# A minibinder against ribonuclease VapC

The binder covers a surface of ribonuclease VapC made up of an exposed strand edge and the helices around it. It has 65 residues, with two strands and three helices. All structures and outcomes here are computed, not measured, and may be mistaken.

Target sequence: MIYLDSAAVIKMLRREEETPDLIAWLNDHGGVPLVSSVLVEVEVPRALRRAAPQALVGVPAVLGRLYRVEIDAGVRAAAGAYAEPLLRSLHAIHLATAETLARQAGGDFVAFVTYDRRLLEAAKAAGLAVASPGMN

Starting binder: GPKTKVYDSPPSGLNVDEWYEKLQIASSLPPSDEEYKKLKKLFETKTIVVESENPAAVVREYSSQ

Backbone model:
Amino acid sequence: MIYLDSAAVIKMLRREEETPDLIAWLNDHGGVPLVSSVLVEVEVPRALRRAAPQALVGVPAVLGRLYRVEIDAGVRAAAGAYAEPLLRSLHAIHLATAETLARQAGGDFVAFVTYDRRLLEAAKAAGLAVASPGMN
Amino acid sequence: GPKTKVYDSPPSGLNVDEWYEKLQIASSLPPSDEEYKKLKKLFETKTIVVESENPAAVVREYSSQ
């Protein structure tokens, strides 16, 4: 499983500097399922309405590539329990969802994909394999 | 057993690079274009939302089909 946060999903909808490297990396892992949180159903269109409303047409297509996990009581409890005070709520939900998947999937969990440096460090601290294709 | 909300069939079998290229073409076309309409049908995959105590097992089961 490859977990994508909302910023990674947006790079699949609108071309950004990292988009070619992200697409190539995902293609090299083409048999690996793409997963995220149901949060992306809100975060992605909200961000595109601000930054790139012309890309909104692609939202159903990208959601159709993702297994999206519900924010259940276990995920909410784990997200609220992170000790790091600077970890923002939506990032905490992504991280808790990814940790749940990683714990259950074992070696089938390939990477947590984010381009946010704080979330990347929080994921590393949680013991997750991480990737940020094309990030300098 | 675990609760599963699966609204749709599995995702399309397109490679990610092929999928991305077709999406860029569709995004460049007006909604009235016949090629846009064909590409939109290709992307009319139903969404998969996972509600389960073991979401990893659900993803493994559905992705292996």
């Amino acid at each position: 499983m490859i977990y994508l946060d909302s910023a990674a999903v947006i790079k699949m909808l609108r071309r950004e500097e990292e988009t070619p490297d992200l697409i190539a990396w995902l293609n090299d892992h083409g048999g690996v399922p793409l997963v995220s949180s149901v949060l992306v159903e809100v975060e992605v269109p909200r961000a595109l309405r601000r930054a790139a409303p012309q890309a909104l047409v692609g939202v159903p297509a990208v959601l159709g590539r993702l297994y999206r996990v519900e924010i259940d009581a276990g995920v909410r409890a784990a997200a609220g329990a992170y000790a790091e005070p600077l970890l923002r709520s939506l990032h905490a939900i992504h991280l808790a969802t990814a940790e749940t998947l990683a714990r259950q999937a074992g070696g089938d969990f390939v990477a947590f994909v984010t381009y946010d440096r704080r979330l990347l460090e929080a994921a590393k601290a949680a013991g997750l394999a991480v990737a940020s294709p094309g990030m300098n | 057993g675990p609760k599963t909300k699966v609204y749709d069939s599995p995702p399309s079998g397109l490679n990610v690079d092929e999928w991305y290229e077709k999406l860029q073409i569709a995004s460049s076309l007006p909604p009235s274009d016949e090629e846009y309409k064909k590409l939109k049908k290709l992307f009319e995959t139903k969404t998969i939302v996972v509600e389960s105590e073991n979401p990893a097992a659900v993803v493994r089961e559905y992705s292996s089909q």

Each candidate makes substitutions in the parent sequence, meaning the best binder so far, and is compared with it.

## Helix 1 and the start of helix 3

The first candidate combines V16F and N54D. Binder V16 rests against target I23, L26 and N27, and binder N54 against target Q104. Bearing both substitutions, the binder is predicted to bind far less strongly. It has no reliable pose, so contacts cannot explain the loss.

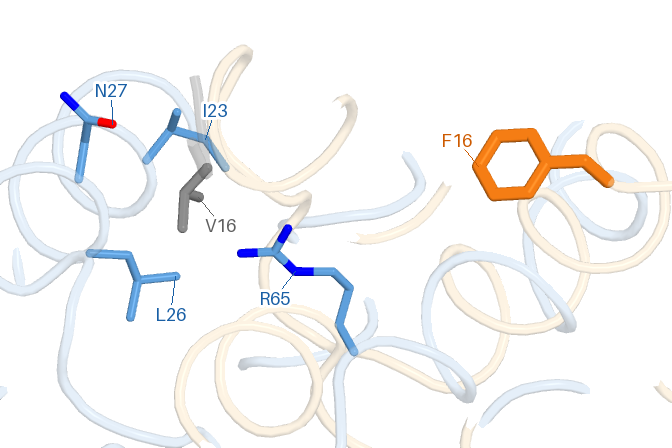
V16F overlaid on the parent pose near target I23, L26, N27 and R65, with the old side chain gray, the new one orange and target residues blue. Here and below, any dashes link polar atoms that lie close in one sampled model; the text counts only contacts that most of the models share.

L14P and A56L alter two residues that form backbone hydrogen bonds, L14 to target R65 and A56 to target Q104. A56 also touches target M1 and A105. The computed binding call is a large loss, with no dependable placement. Proline may distort the loop, or leucine may crowd a small site.

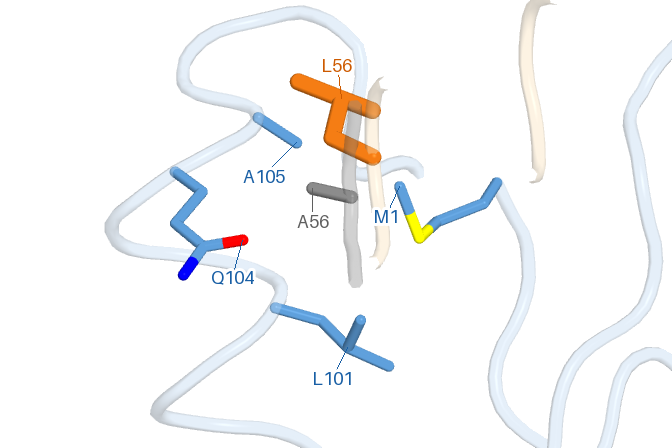
A56L beside target M1, L101, Q104 and A105.

A56F revisits that site together with T45Y, at a loop residue that grazes target G64. Our model estimates that the pair diminishes binding. Binder Y45 reaches target P60, L63 and G64, and F56 adds target D108, but binder P11, T47 and I48 lose contacts with the target strand. The extra bulk may shift the binder.

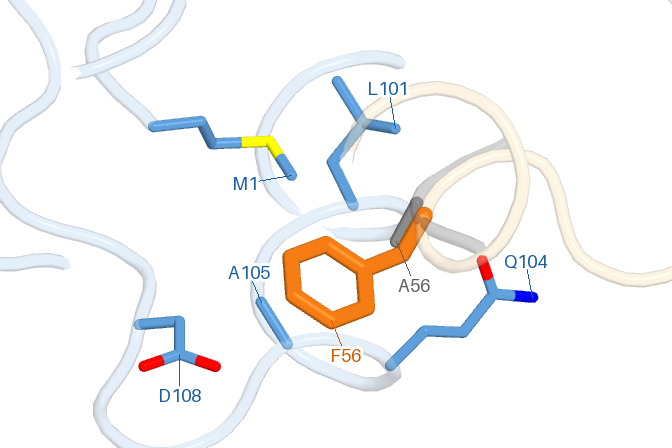
A56F among target M1, L101, Q104, A105 and D108.

## The strand edge

D8F replaces a strand 1 aspartate that has no steady target contact. The modelled complex is likely far tighter than with the parent sequence. Binder F8 lies against target Y67, and binder T4 gains contacts with target E70 and D72. An aromatic ring probably covers the tyrosine better than a charged group that is costly to bury. D8F is carried forward.

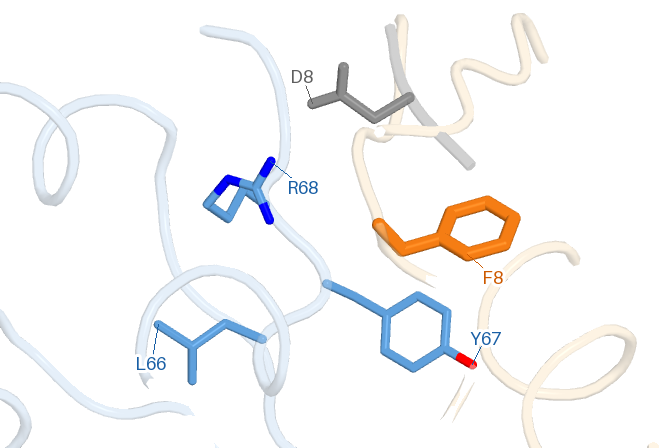
D8F near target L66, Y67 and R68, with the old binder overlaid on the new pose.

V6G and D33P change a valine touching target Y67 and an aspartate salt-bridged to target R49. Carrying both, the design is expected to be a much weaker binder. No trustworthy pose emerges. Glycine may loosen the strand and proline cannot keep the salt bridge, so either could be responsible.

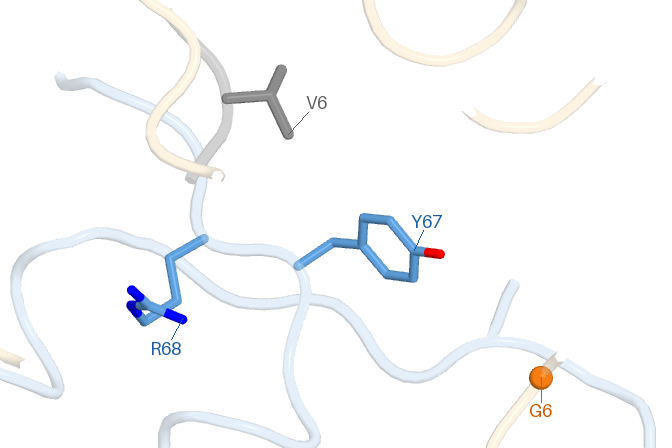
V6G overlaid on the parent pose beside target Y67 and R68.

## Along the helices

D17L comes with R60K. Binder D17 touches target N27 and hydrogen-bonds to it through the backbone, while binder R60 forms a salt bridge with target D108. With these substitutions, the binder is predicted to bind more strongly. L17 keeps only the backbone bond and K60 keeps the bridge, so the contacts leave the gain unexplained. Both enter the parent sequence.

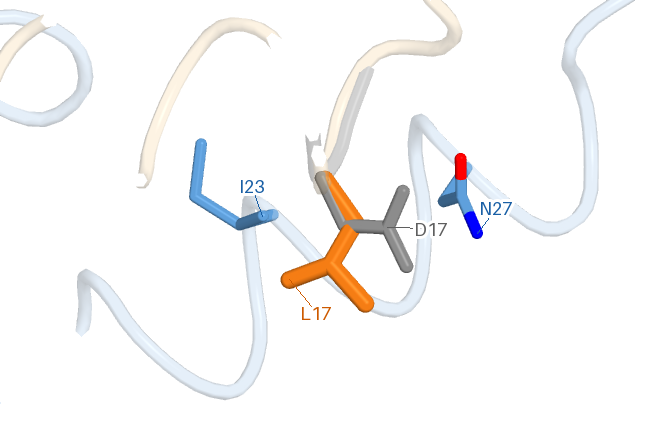
D17L beside target I23 and N27.

N15S shortens a loop residue that only brushes target N27 and R65. The computed call is essentially no change in binding, and the parent sequence stays. Serine makes the same glancing contacts, suggesting that neither side chain contributes much.

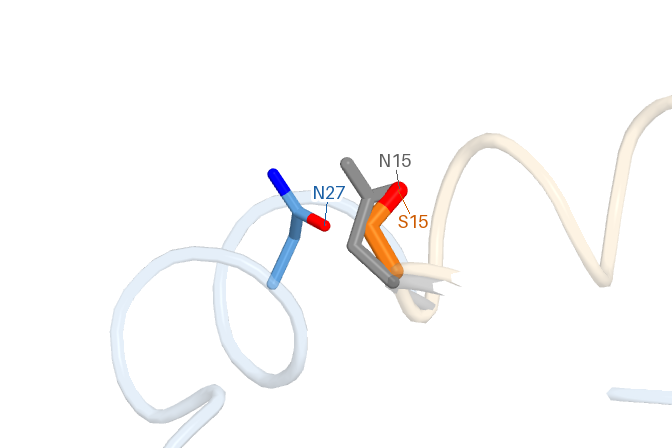
N15S next to target N27.

L17G and L23I both fall in helix 1, where L17 has its backbone bond to target N27 and L23 meets target L13 and G58. Our model estimates that together they boost binding. G17 hardly reaches the target, and binder I23 keeps the leucine's partners. Binder Y20 gains target R15, and S27 bonds to the backbone of target Q54, though some other contacts lapse. The helix may settle more favorably, but neither substitution can be credited alone. Both are kept.

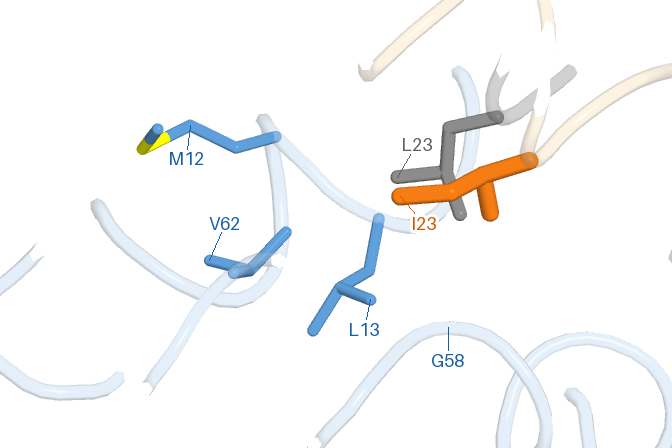
L23I among target M12, L13, G58 and V62.

Y36E and K40I replace two helix 2 residues that lean on target V57. The predicted complex is likely looser than with the parent sequence. Both new side chains still reach that valine, while helix 1 contacts rearrange. Glutamate may cover a nonpolar spot less well than tyrosine does.

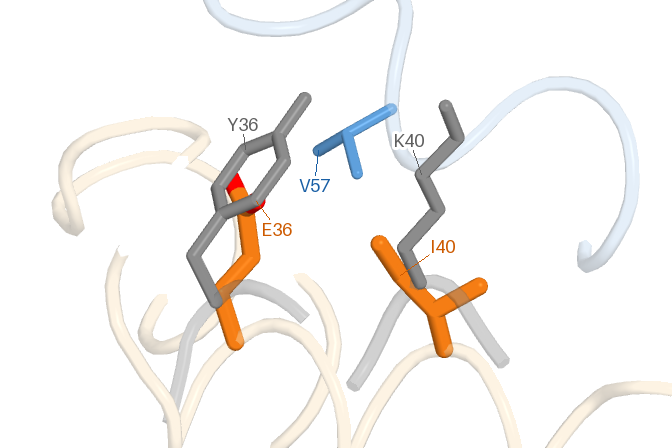
Y36E and K40I around target V57.

## The loops

N15S returns with N54D, at positions that respectively skim target N27 and touch target Q104. Carrying both, the binder is expected to be about as strong as the parent sequence, which is retained. D54 keeps the Q104 contact, probably because aspartate resembles asparagine in shape and polarity. This casts suspicion on V16F in the first candidate, although the parent differed.

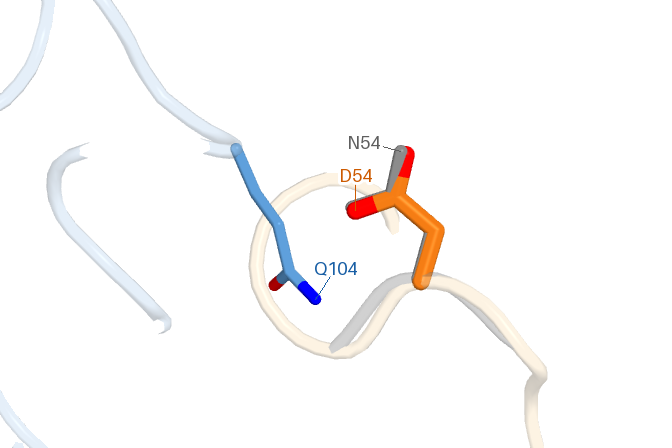
N54D beside target Q104.

Another candidate pairs N15S, near target N27, with I25K, at a helix 1 position lacking steady target contact. Bearing these, the binder binds with about the same predicted strength, and neither is adopted. S15 grazes target N27 and R65, while K25 stays clear of the target, presumably facing solvent.

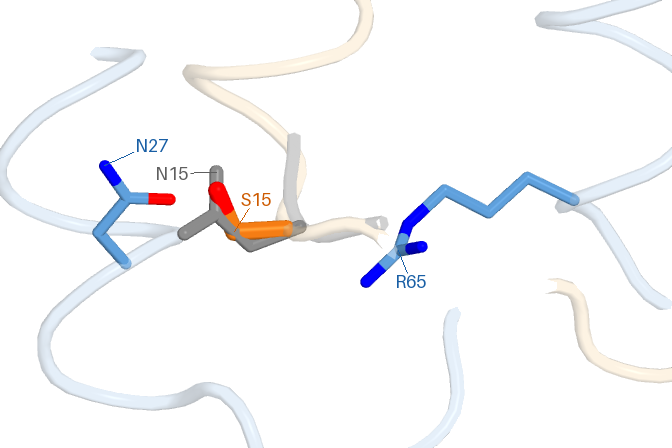
N15S near target N27 and R65.

S9Y and N15Y enlarge two loop residues, S9 against target G64 and N15 just reaching target N27. The computed binding call is a large loss. The binder cannot be placed reliably; one or both rings may lack room.

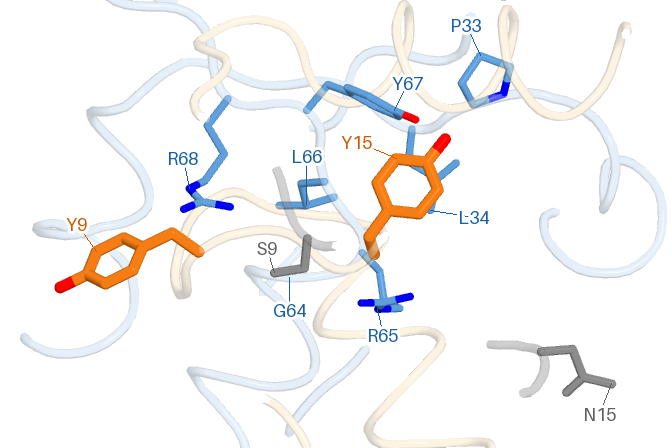
S9Y and N15Y overlaid on the parent pose with target P33, L34, G64, R65, L66, Y67 and R68.

## The helix 1 face and the contacts at target Y67 and Q104

V6E is combined with Y20F. Binder V6 touches target Y67, and Y20 nestles among target M12, R15, T19 and I23. Our model estimates that binding is greatly diminished. F20 retains those partners and adds target R14, whereas E6 loses steady contact and binder T4 leaves target E70 and D72. This points to a disrupted strand 1, though the missing hydroxyl may also matter.

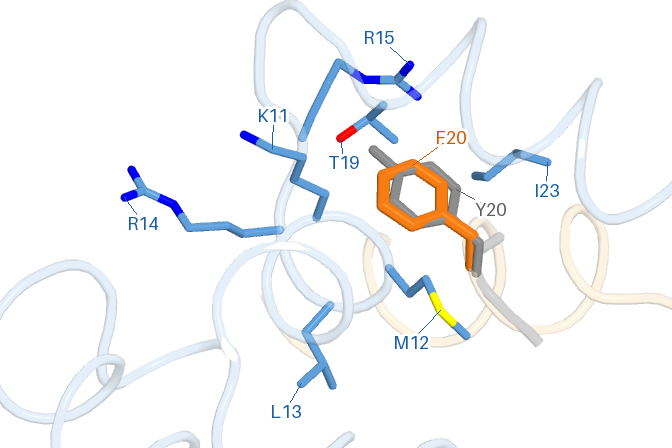
Y20F among target K11, M12, L13, R14, R15, T19 and I23.

V16F is paired with I23L. Binder V16 now meets target M12 and L26, and binder I23 meets target L13 and G58. The modelled complex is likely looser than the parent's. F16 spreads to target I23, N27, G30 and L34, but L23 only skims target A61 and V62, and binder S27 loses its hydrogen bond. The ring may lever the helix out of position, although the reversion to leucine could contribute.

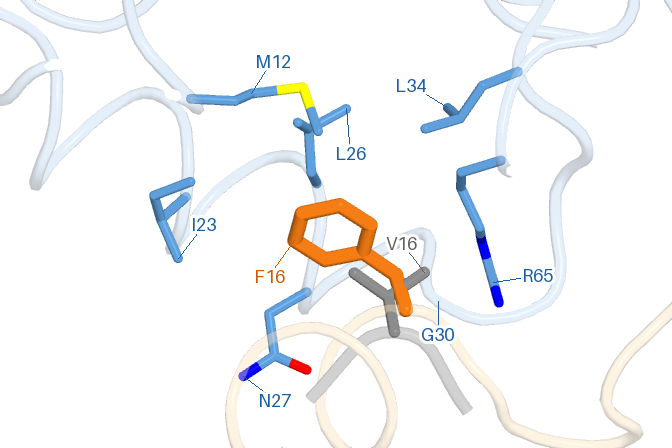
V16F near target M12, I23, L26, N27, G30, L34 and R65, with the old binder overlaid on the new pose.

N54L alone changes the asparagine against target Q104. Carrying it, the design is predicted to be a far weaker binder, with no settled pose. Since aspartate is tolerated here, a short polar side chain may be needed to cap helix 3, which leucine cannot do.

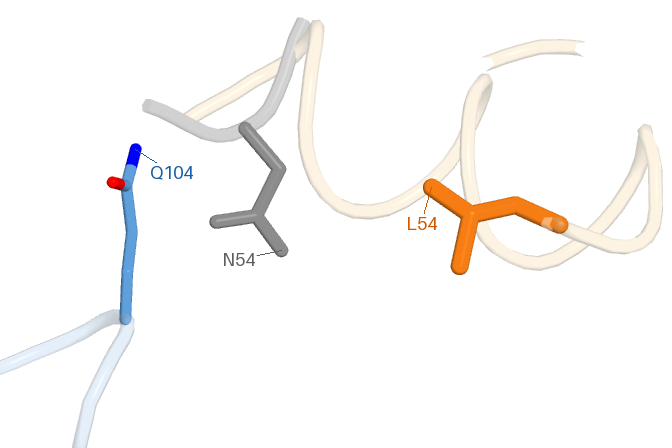
N54L overlaid on the parent pose beside target Q104.

S27E replaces the serine that touches target Q54 and bonds to its backbone. Bearing it, the binder is expected to bind with roughly unchanged strength, so the parent sequence stands. E27 lies against target Q54 and A55, perhaps offsetting the lost hydrogen bond.

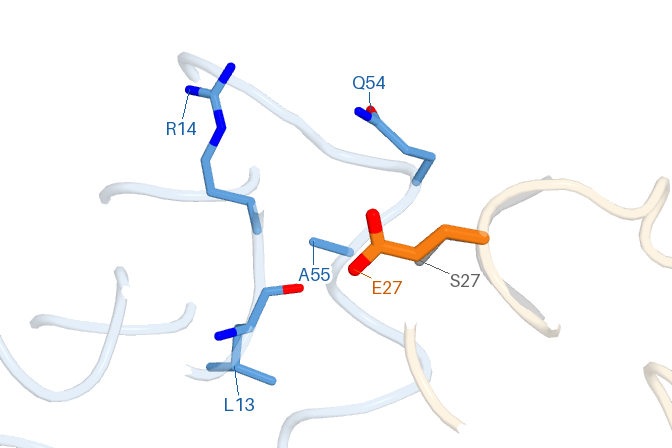
S27E near target L13, R14, Q54 and A55.

V6Y and Y20R change the valine on target Y67 and the tyrosine among target M12, R15, T19 and I23. The computed call is a large loss of binding, without a credible pose. Tyrosine may crowd the strand, or arginine may be repelled by target R15.

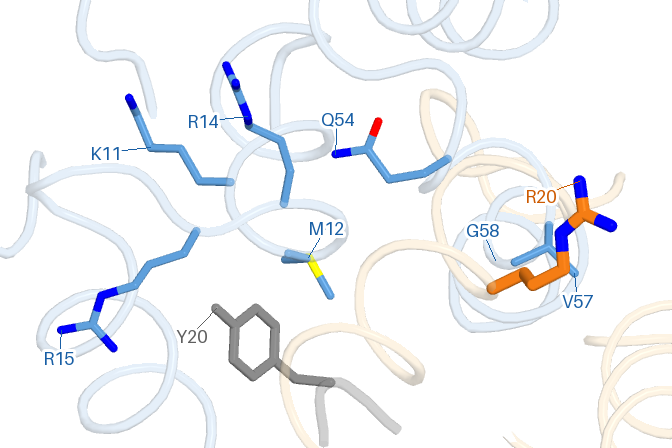
Y20R overlaid on the parent pose with target K11, M12, R14, R15, Q54, V57 and G58.

## The whole interface

The best design carries D8F, D17G, L23I and R60K, and is predicted to bind far better than the starting binder.

Its sequence: GPKTKVYFSPPSGLNVGEWYEKIQIASSLPPSDEEYKKLKKLFETKTIVVESENPAAVVKEYSSQ

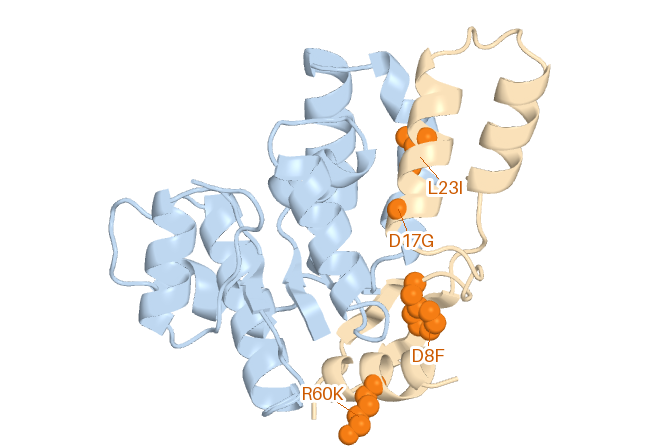
The final complex, with the target pale blue, the binder pale orange and side chains that differ from the start as orange spheres.

The predictions favor a binder that pairs its backbone, at K5 and Y7, with target E70 and R68, and surrounds target Y67 with V6, F8, V59, Y62 and S63. An aromatic ring at binder position 8 is the only gain traced to a single substitution.

On the target's helices, they favor compact nonpolar residues at binder positions 16 and 23, alongside aromatic W19, Y20, Y36 and F43. Near target Q104 they favor asparagine or aspartate at binder position 54 and a small residue at 56, with a positive charge at 60 facing target D108. Much of this rests on paired substitutions or on contacts alone.

Binder S15, K25 and E27 appear tolerated. The predictions argue against leucine at 54 and, less certainly, against replacing V6 or adding bulk at 9, 16 or 56. A larger side chain can touch more of this target while the design's predicted binding falls.